Designing a minibinder for an Actinomycetes cupin

The target is a cupin from Actinomycetes, possibly one domain of a larger protein. Its binding site combines helices and loops near the C-terminus with loops from earlier in the chain.

Target sequence: MTTTAPVFRSATDDVVGNERASMHLLFDASDTAGALSSLEVRLDAGVDGAAPHFHRQSSEMFYVIEGGLRLMAGDEIVTVEAGAAVSIPRLMPHAFGAVPDAAARVLIVLTPGVERFEYFRLLSRIQAGEATFEELAAAQEPYDNHFVDAPAWWSDRQSSRG

Starting binder, 88 residues: GKRFIKSDDLSPEEKRELMKEIIRVMYEMFEEGLAKLGDEPEEDRARKRRYADTLIRLLRETYEAGDWQGFKLYWPMAVYFYFLLFGN

Backbone model:
């Protein structure tokens, strides 16, 4: 089905997470006929966002709306200030979190879109004790979200908490 | 620190020794984190204990089965959840 009309999202629709870390789920792949998916992430100061992972299908843009984002992109770990952006190609490991002294709000766009909002809801349910680690492991392939070990990232987060 | 190790570079025996060492380190990290919880509500402490025990069990099961691919799947998850539970 070809979409010929806009799709609207309000500021309060489809928010998951908690007081310290939340995701405003904007458009899943089906909302855009696969062209993109998008979400806004809000993190309190020093709070981790996504753990190290990569996507096989999607490139990913980060645009920092407010505050500062610490971001791993491949072998580099950088601070991205408000108004700045980063583009992550397919297969590149990445991770992010708020800098230790400021909250962060970041717009994330993935292209092409992969239907992932149920994956984010699964993560939330696991944190609440309502789903299993076996379910998360099985979800990596269908949702194209593949965790990797990244010791340099975790060392960076530990030392910045200092 | 943790280190990403490419599977292509390791013999089956080296993989088994690495898995064993990772389990030991992860167990020690989880136990240290649990010991430092202090006055958190008992329900939260119990949930964190269950998560730590489950993740260690999954690492041990994949190790005992010789399942390197399954181990590689659960190991980054265990590190992630360690920091989620004890790092913030």

All structures and outcomes here come from computer modelling and have not been checked by experiment.

The binder's second helix lies against target F133, while its third reaches across target A137, F147 and W154. Residues belong to the binder unless marked as the target's. Each mutant is made from, and compared with, the reference: the best design so far.

K2 rests on target P151, and L73 on target A137 and Q140. Is K2I+L73F a poorer binder than the starting reference? Yes, it is predicted to be far poorer. No reliable bound arrangement emerges, so contacts cannot show which substitution is responsible.

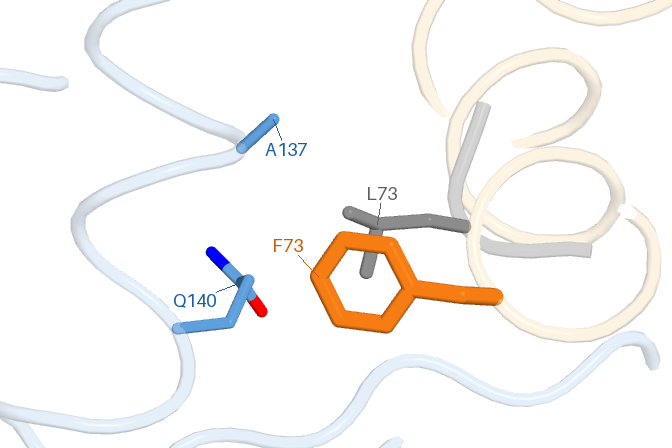
L73F beside target A137 and Q140, with the old side chain gray, the new one orange and target residues blue. Throughout, dashed lines are the polar contacts of just the one model drawn; the text follows the consensus of the predictions, so the two can differ.

M77 nestles among target F133, L136, A137 and F147. Would M77V hurt the binder's grip? Yes, predicted binding weakens sharply. Valine keeps target L136 and F147 but loses the others, suggesting that it is too small for this hydrophobic space.

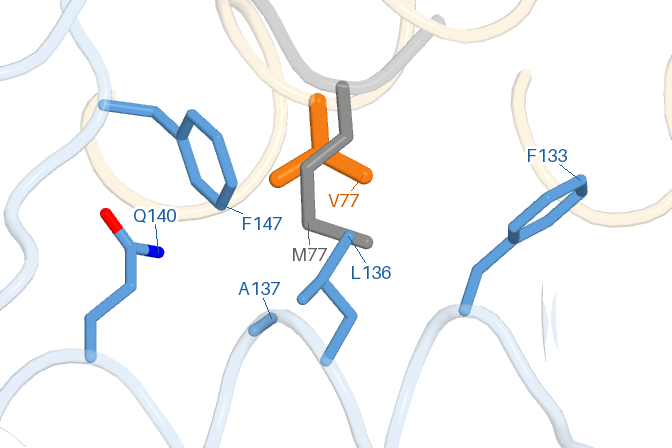
M77V among target F133, L136, A137, Q140 and F147.

P76 lies against the target loop of F147, V148 and D149. Does P76R outperform the reference? Yes, by a large predicted margin, and it becomes the new reference. Arginine keeps those contacts, hydrogen-bonds to the backbone of target F147 and forms a salt bridge with target D149. These bonds probably help, as may removing a proline from a helix.

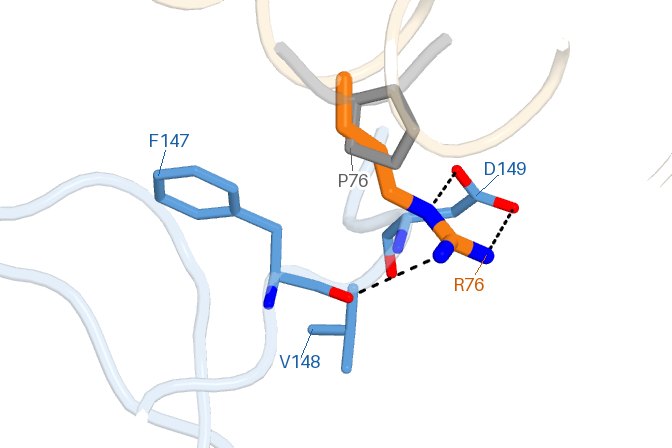
P76R beside target F147, V148 and D149.

L58 touches target F133 and E134, while L73 meets target A137, Q140 and F147. Is L58W+L73W a poorer binder than the reference? Yes, far poorer in the model, which cannot place it with confidence. One or both tryptophans may be too bulky.

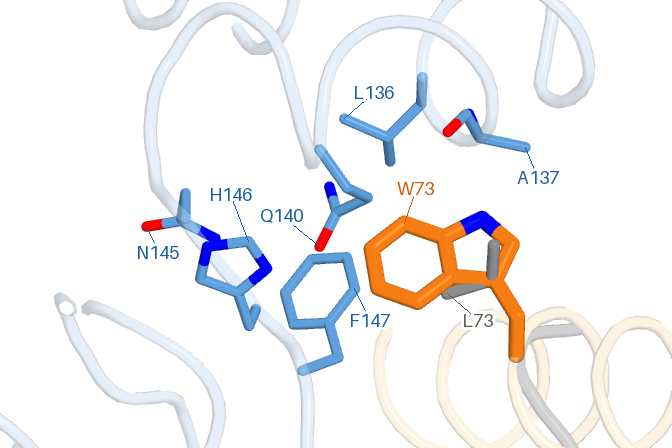
L73W, laid onto the earlier design's pose, near target A137, Q140 and F147.

L55 sits against target F133. Would L55I loosen the binder's hold? Yes, binding is expected to weaken greatly. Isoleucine still touches target F133, and contacts elsewhere are both gained and lost, leaving no clear explanation. Branching close to the backbone may suit this helix poorly.

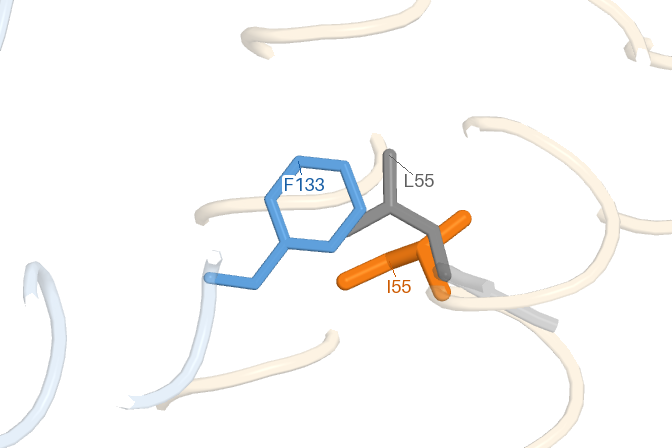
L55I beside target F133.

Alongside L55 on target F133, M77 now contacts target L136, A137 and F147. Does L55A+M77F outperform the reference? No, it is predicted to fall far short, with no dependable binding geometry. Shrinking one side chain and enlarging the other may upset the fit.

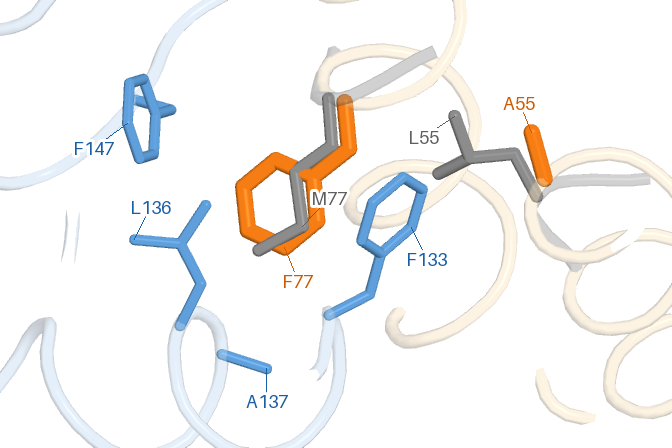
L55A+M77F with target F133, L136, A137 and F147.

F83 leans on target W154, R157 and Q158, while N88 grazes target R20 and R161. Is F83Y+N88R a poorer binder? No, it is modelled as equivalent, and the reference stays. Tyrosine retains only target W154, and arginine meets target R161 despite their like charges. Small gains and losses may cancel.

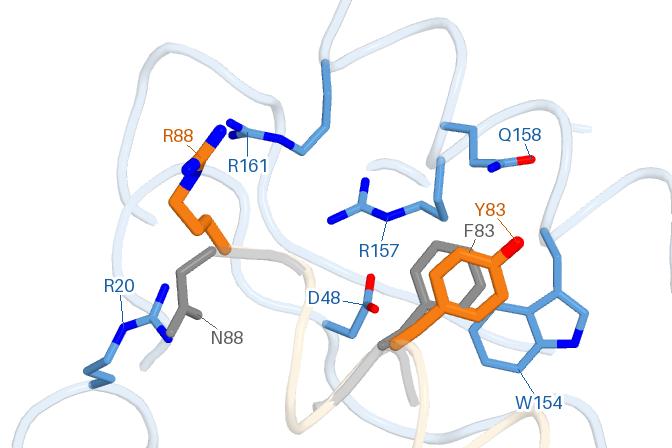
F83Y+N88R near target R20, W154, R157, Q158 and R161.

L58 covers target F133 and E134, whereas N88 hardly reaches the target. Would L58V+N88D hurt the grip? Yes, computed binding is much weaker. Valine loses target F133 and only brushes target E134, while the D88 backbone hydrogen-bonds to target R20. Lost packing is a plausible cause, though neither substitution is tested alone.

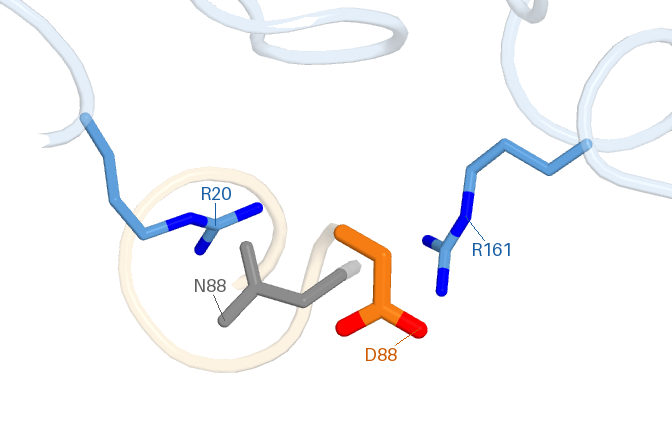
N88D beside target R20 and R161.

Does L55A alone, shortening the leucine on target F133, outperform the reference? No, it is predicted to do far worse, even without M77F. Alanine still touches target F133, but L73 loses target Q140 and F147. Together with L55I, this suggests that leucine's particular shape helps seat the binder.

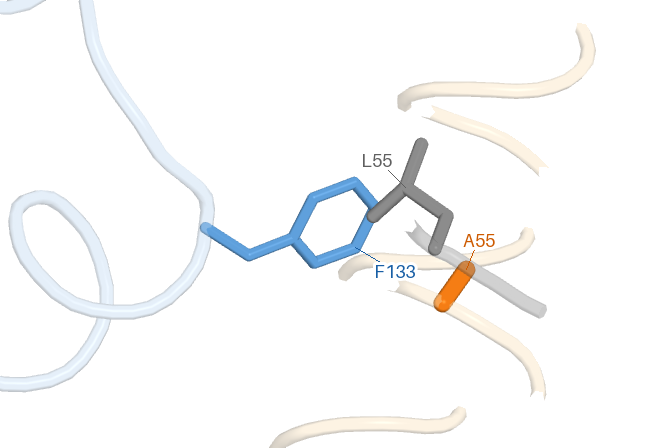
L55A beside target F133.

R76 bonds to target F147 and D149, while N88 remains peripheral. Is R76H+N88Q a poorer binder? Yes, the prediction is poorer. Histidine stays on the loop and hydrogen-bonds to the backbone of target D149, and glutamine skims target R161. Losing arginine's salt bridge and its bond to target F147 may explain the decline.

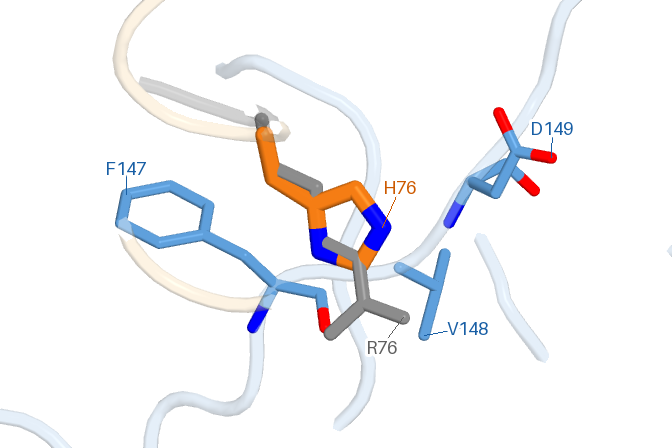
R76H beside target F147, V148 and D149.

R3 and K6, in the N-terminal loop, make no lasting contact with the target. Would R3F+K6L hurt the grip? No, predicted binding improves, and both substitutions enter the reference. Phenylalanine settles against target P151, W154, S155 and Q158, while the L6 backbone hydrogen-bonds to target D149. Burying a ring against proline and tryptophan is probably favorable, although either substitution could contribute.

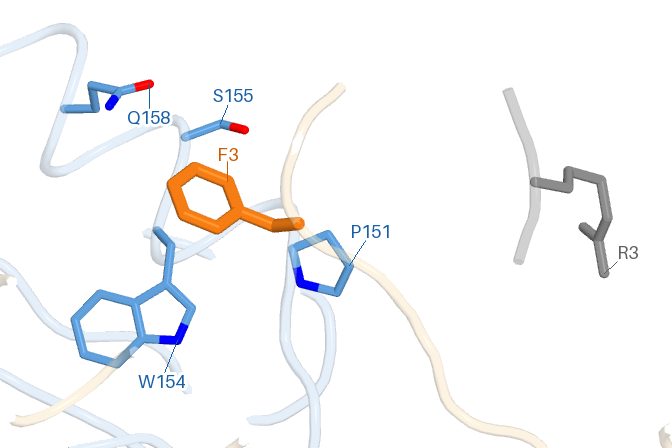
R3F near target P151, W154, S155 and Q158, with the old binder laid onto the new pose.

Y51 touches target F133 and hydrogen-bonds to the target backbone at I126 and G129, while W75 just brushes target D149. Does Y51L+W75Y outperform the reference? Yes, it does in the model, and both are carried forward. Leucine gives up those bonds and lies against target Q127 and F133, while Y75 remains marginal. The smaller side chains may let the helices settle better, but their effects cannot be separated.

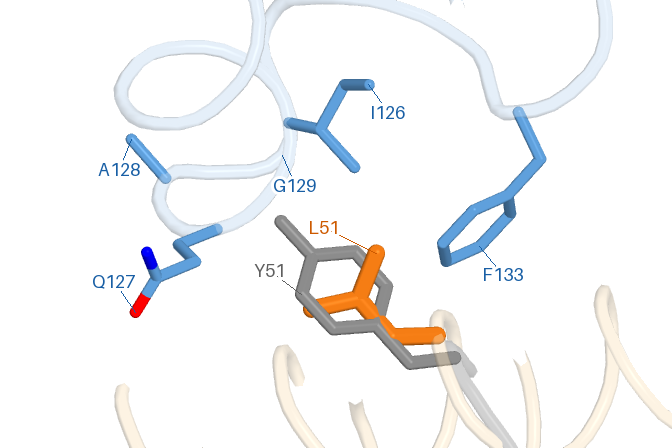
Y51L with target I126, Q127, A128, G129 and F133.

I5 rests on target P151, and R76 pairs with target D149. Is I5T+R76Y a poorer binder? No, predicted binding is about equal, so the reference is unchanged. Threonine makes little contact, while tyrosine covers the same loop as arginine and hydrogen-bonds to target D149. A long, neutral hydrogen-bond donor can apparently stand in for the salt bridge.

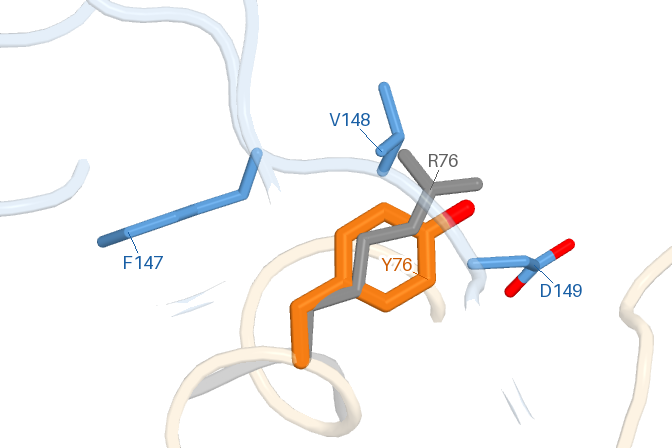
R76Y beside target F147, V148 and D149.

L58 still meets target F133 and E134, and L73 target A137, Q140 and F147. Would L58V+L73K weaken the hold? Yes, weaker binding is expected. Valine loses steady contact, and lysine scarcely reaches target A137 and Q140. The likely cost is the hydrophobic packing of one or both leucines.

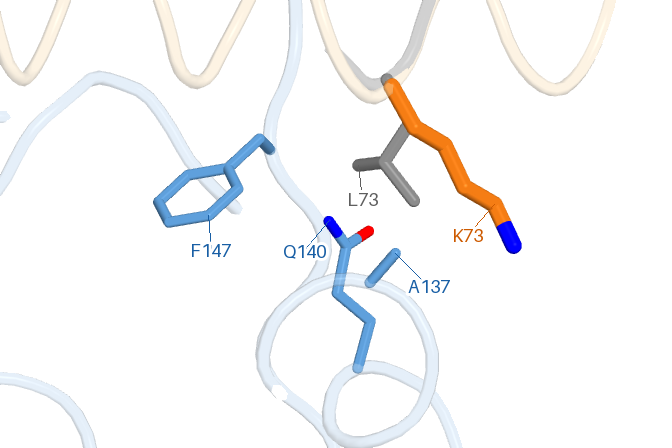
L73K beside target A137, Q140 and F147.

G38 is in a loop outside the interface, while M77 contacts target F133, L136, A137 and F147. Does G38P+M77I outperform the reference? No, they are predicted to perform alike, and neither substitution is kept. Proline stays off the target, and isoleucine preserves methionine's contacts. Its extra carbon may supply the reach that valine lacks, though the surrounding binder has also changed.

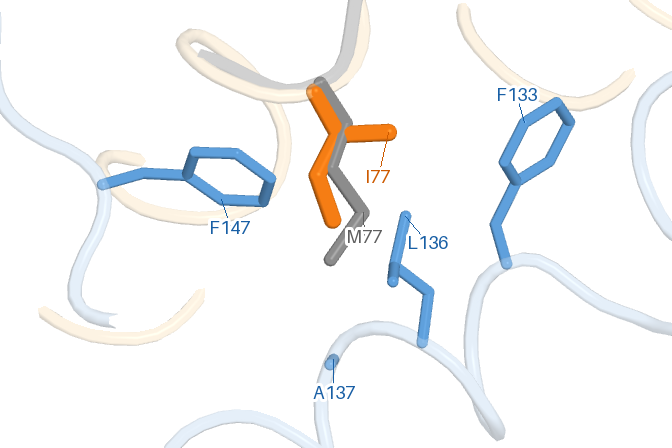
M77I among target F133, L136, A137 and F147.

L51 lies against target Q127 and F133. Is L51Q a poorer binder? No, it is computed to be equivalent, and leucine stays. Glutamine keeps target F133 and hydrogen-bonds to the backbone of target I126, suggesting that this position accepts polar and nonpolar side chains.

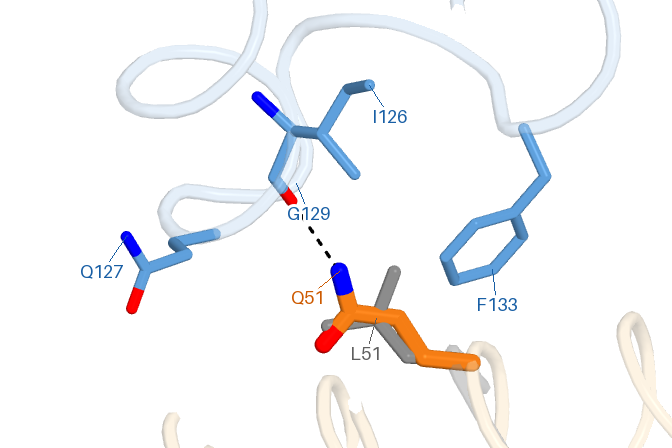
L51Q with target I126, Q127, G129 and F133.

G33 has no stable target contact, whereas Y80 hydrogen-bonds to the backbone of target G49 and touches target A50, A51, F147 and W154. Would G33A+Y80W hurt the grip? No, binding is expected to hold steady, and the reference stands. Alanine remains outside the interface. Tryptophan keeps tyrosine's contacts and adds target L123, so either ring seems to serve.

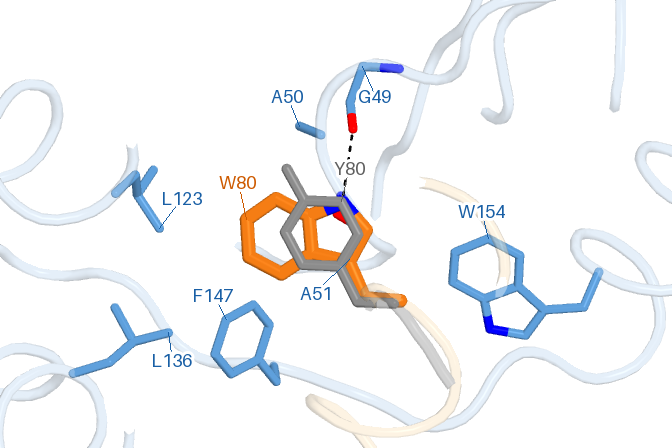
Y80W among target G49, A50, A51, L123, F147 and W154.

The best design overall carries R3F+K6L+Y51L+W75Y+P76R. It is predicted to bind far better than the start, with a confidently modelled interface.

Final sequence: GKFFILSDDLSPEEKRELMKEIIRVMYEMFEEGLAKLGDEPEEDRARKRRLADTLIRLLRETYEAGDWQGFKLYYRMAVYFYFLLFGN

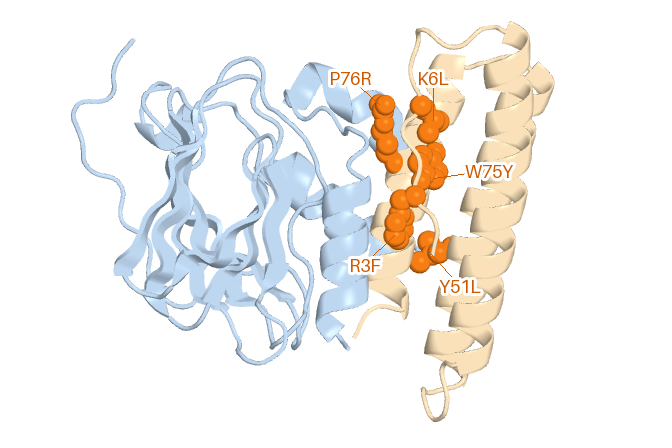
The final complex, with the target pale blue, the binder pale orange and side chains that differ from the start as orange spheres.

For this target, the predictions favor a closely fitted hydrophobic center: leucines at binder positions 55 and 58 against target F133, leucine at 73 near target A137, and methionine or isoleucine at 77. At binder position 76, they favor a long side chain that bonds to the side chain of target D149, either arginine or apparently tyrosine.

Around that center, they favor F3 together with L6 along the target stretch from D149 to Q158, leucine or glutamine at binder position 51 in combination with Y75, and a hydrogen-bonding aromatic at 80 facing target G49.

They argue against proline at binder position 76, valine at 77, and isoleucine or alanine at 55. Valine or tryptophan at 58, aromatics or lysine at 73, and histidine at 76 also look unfavorable, though that evidence comes only from paired substitutions.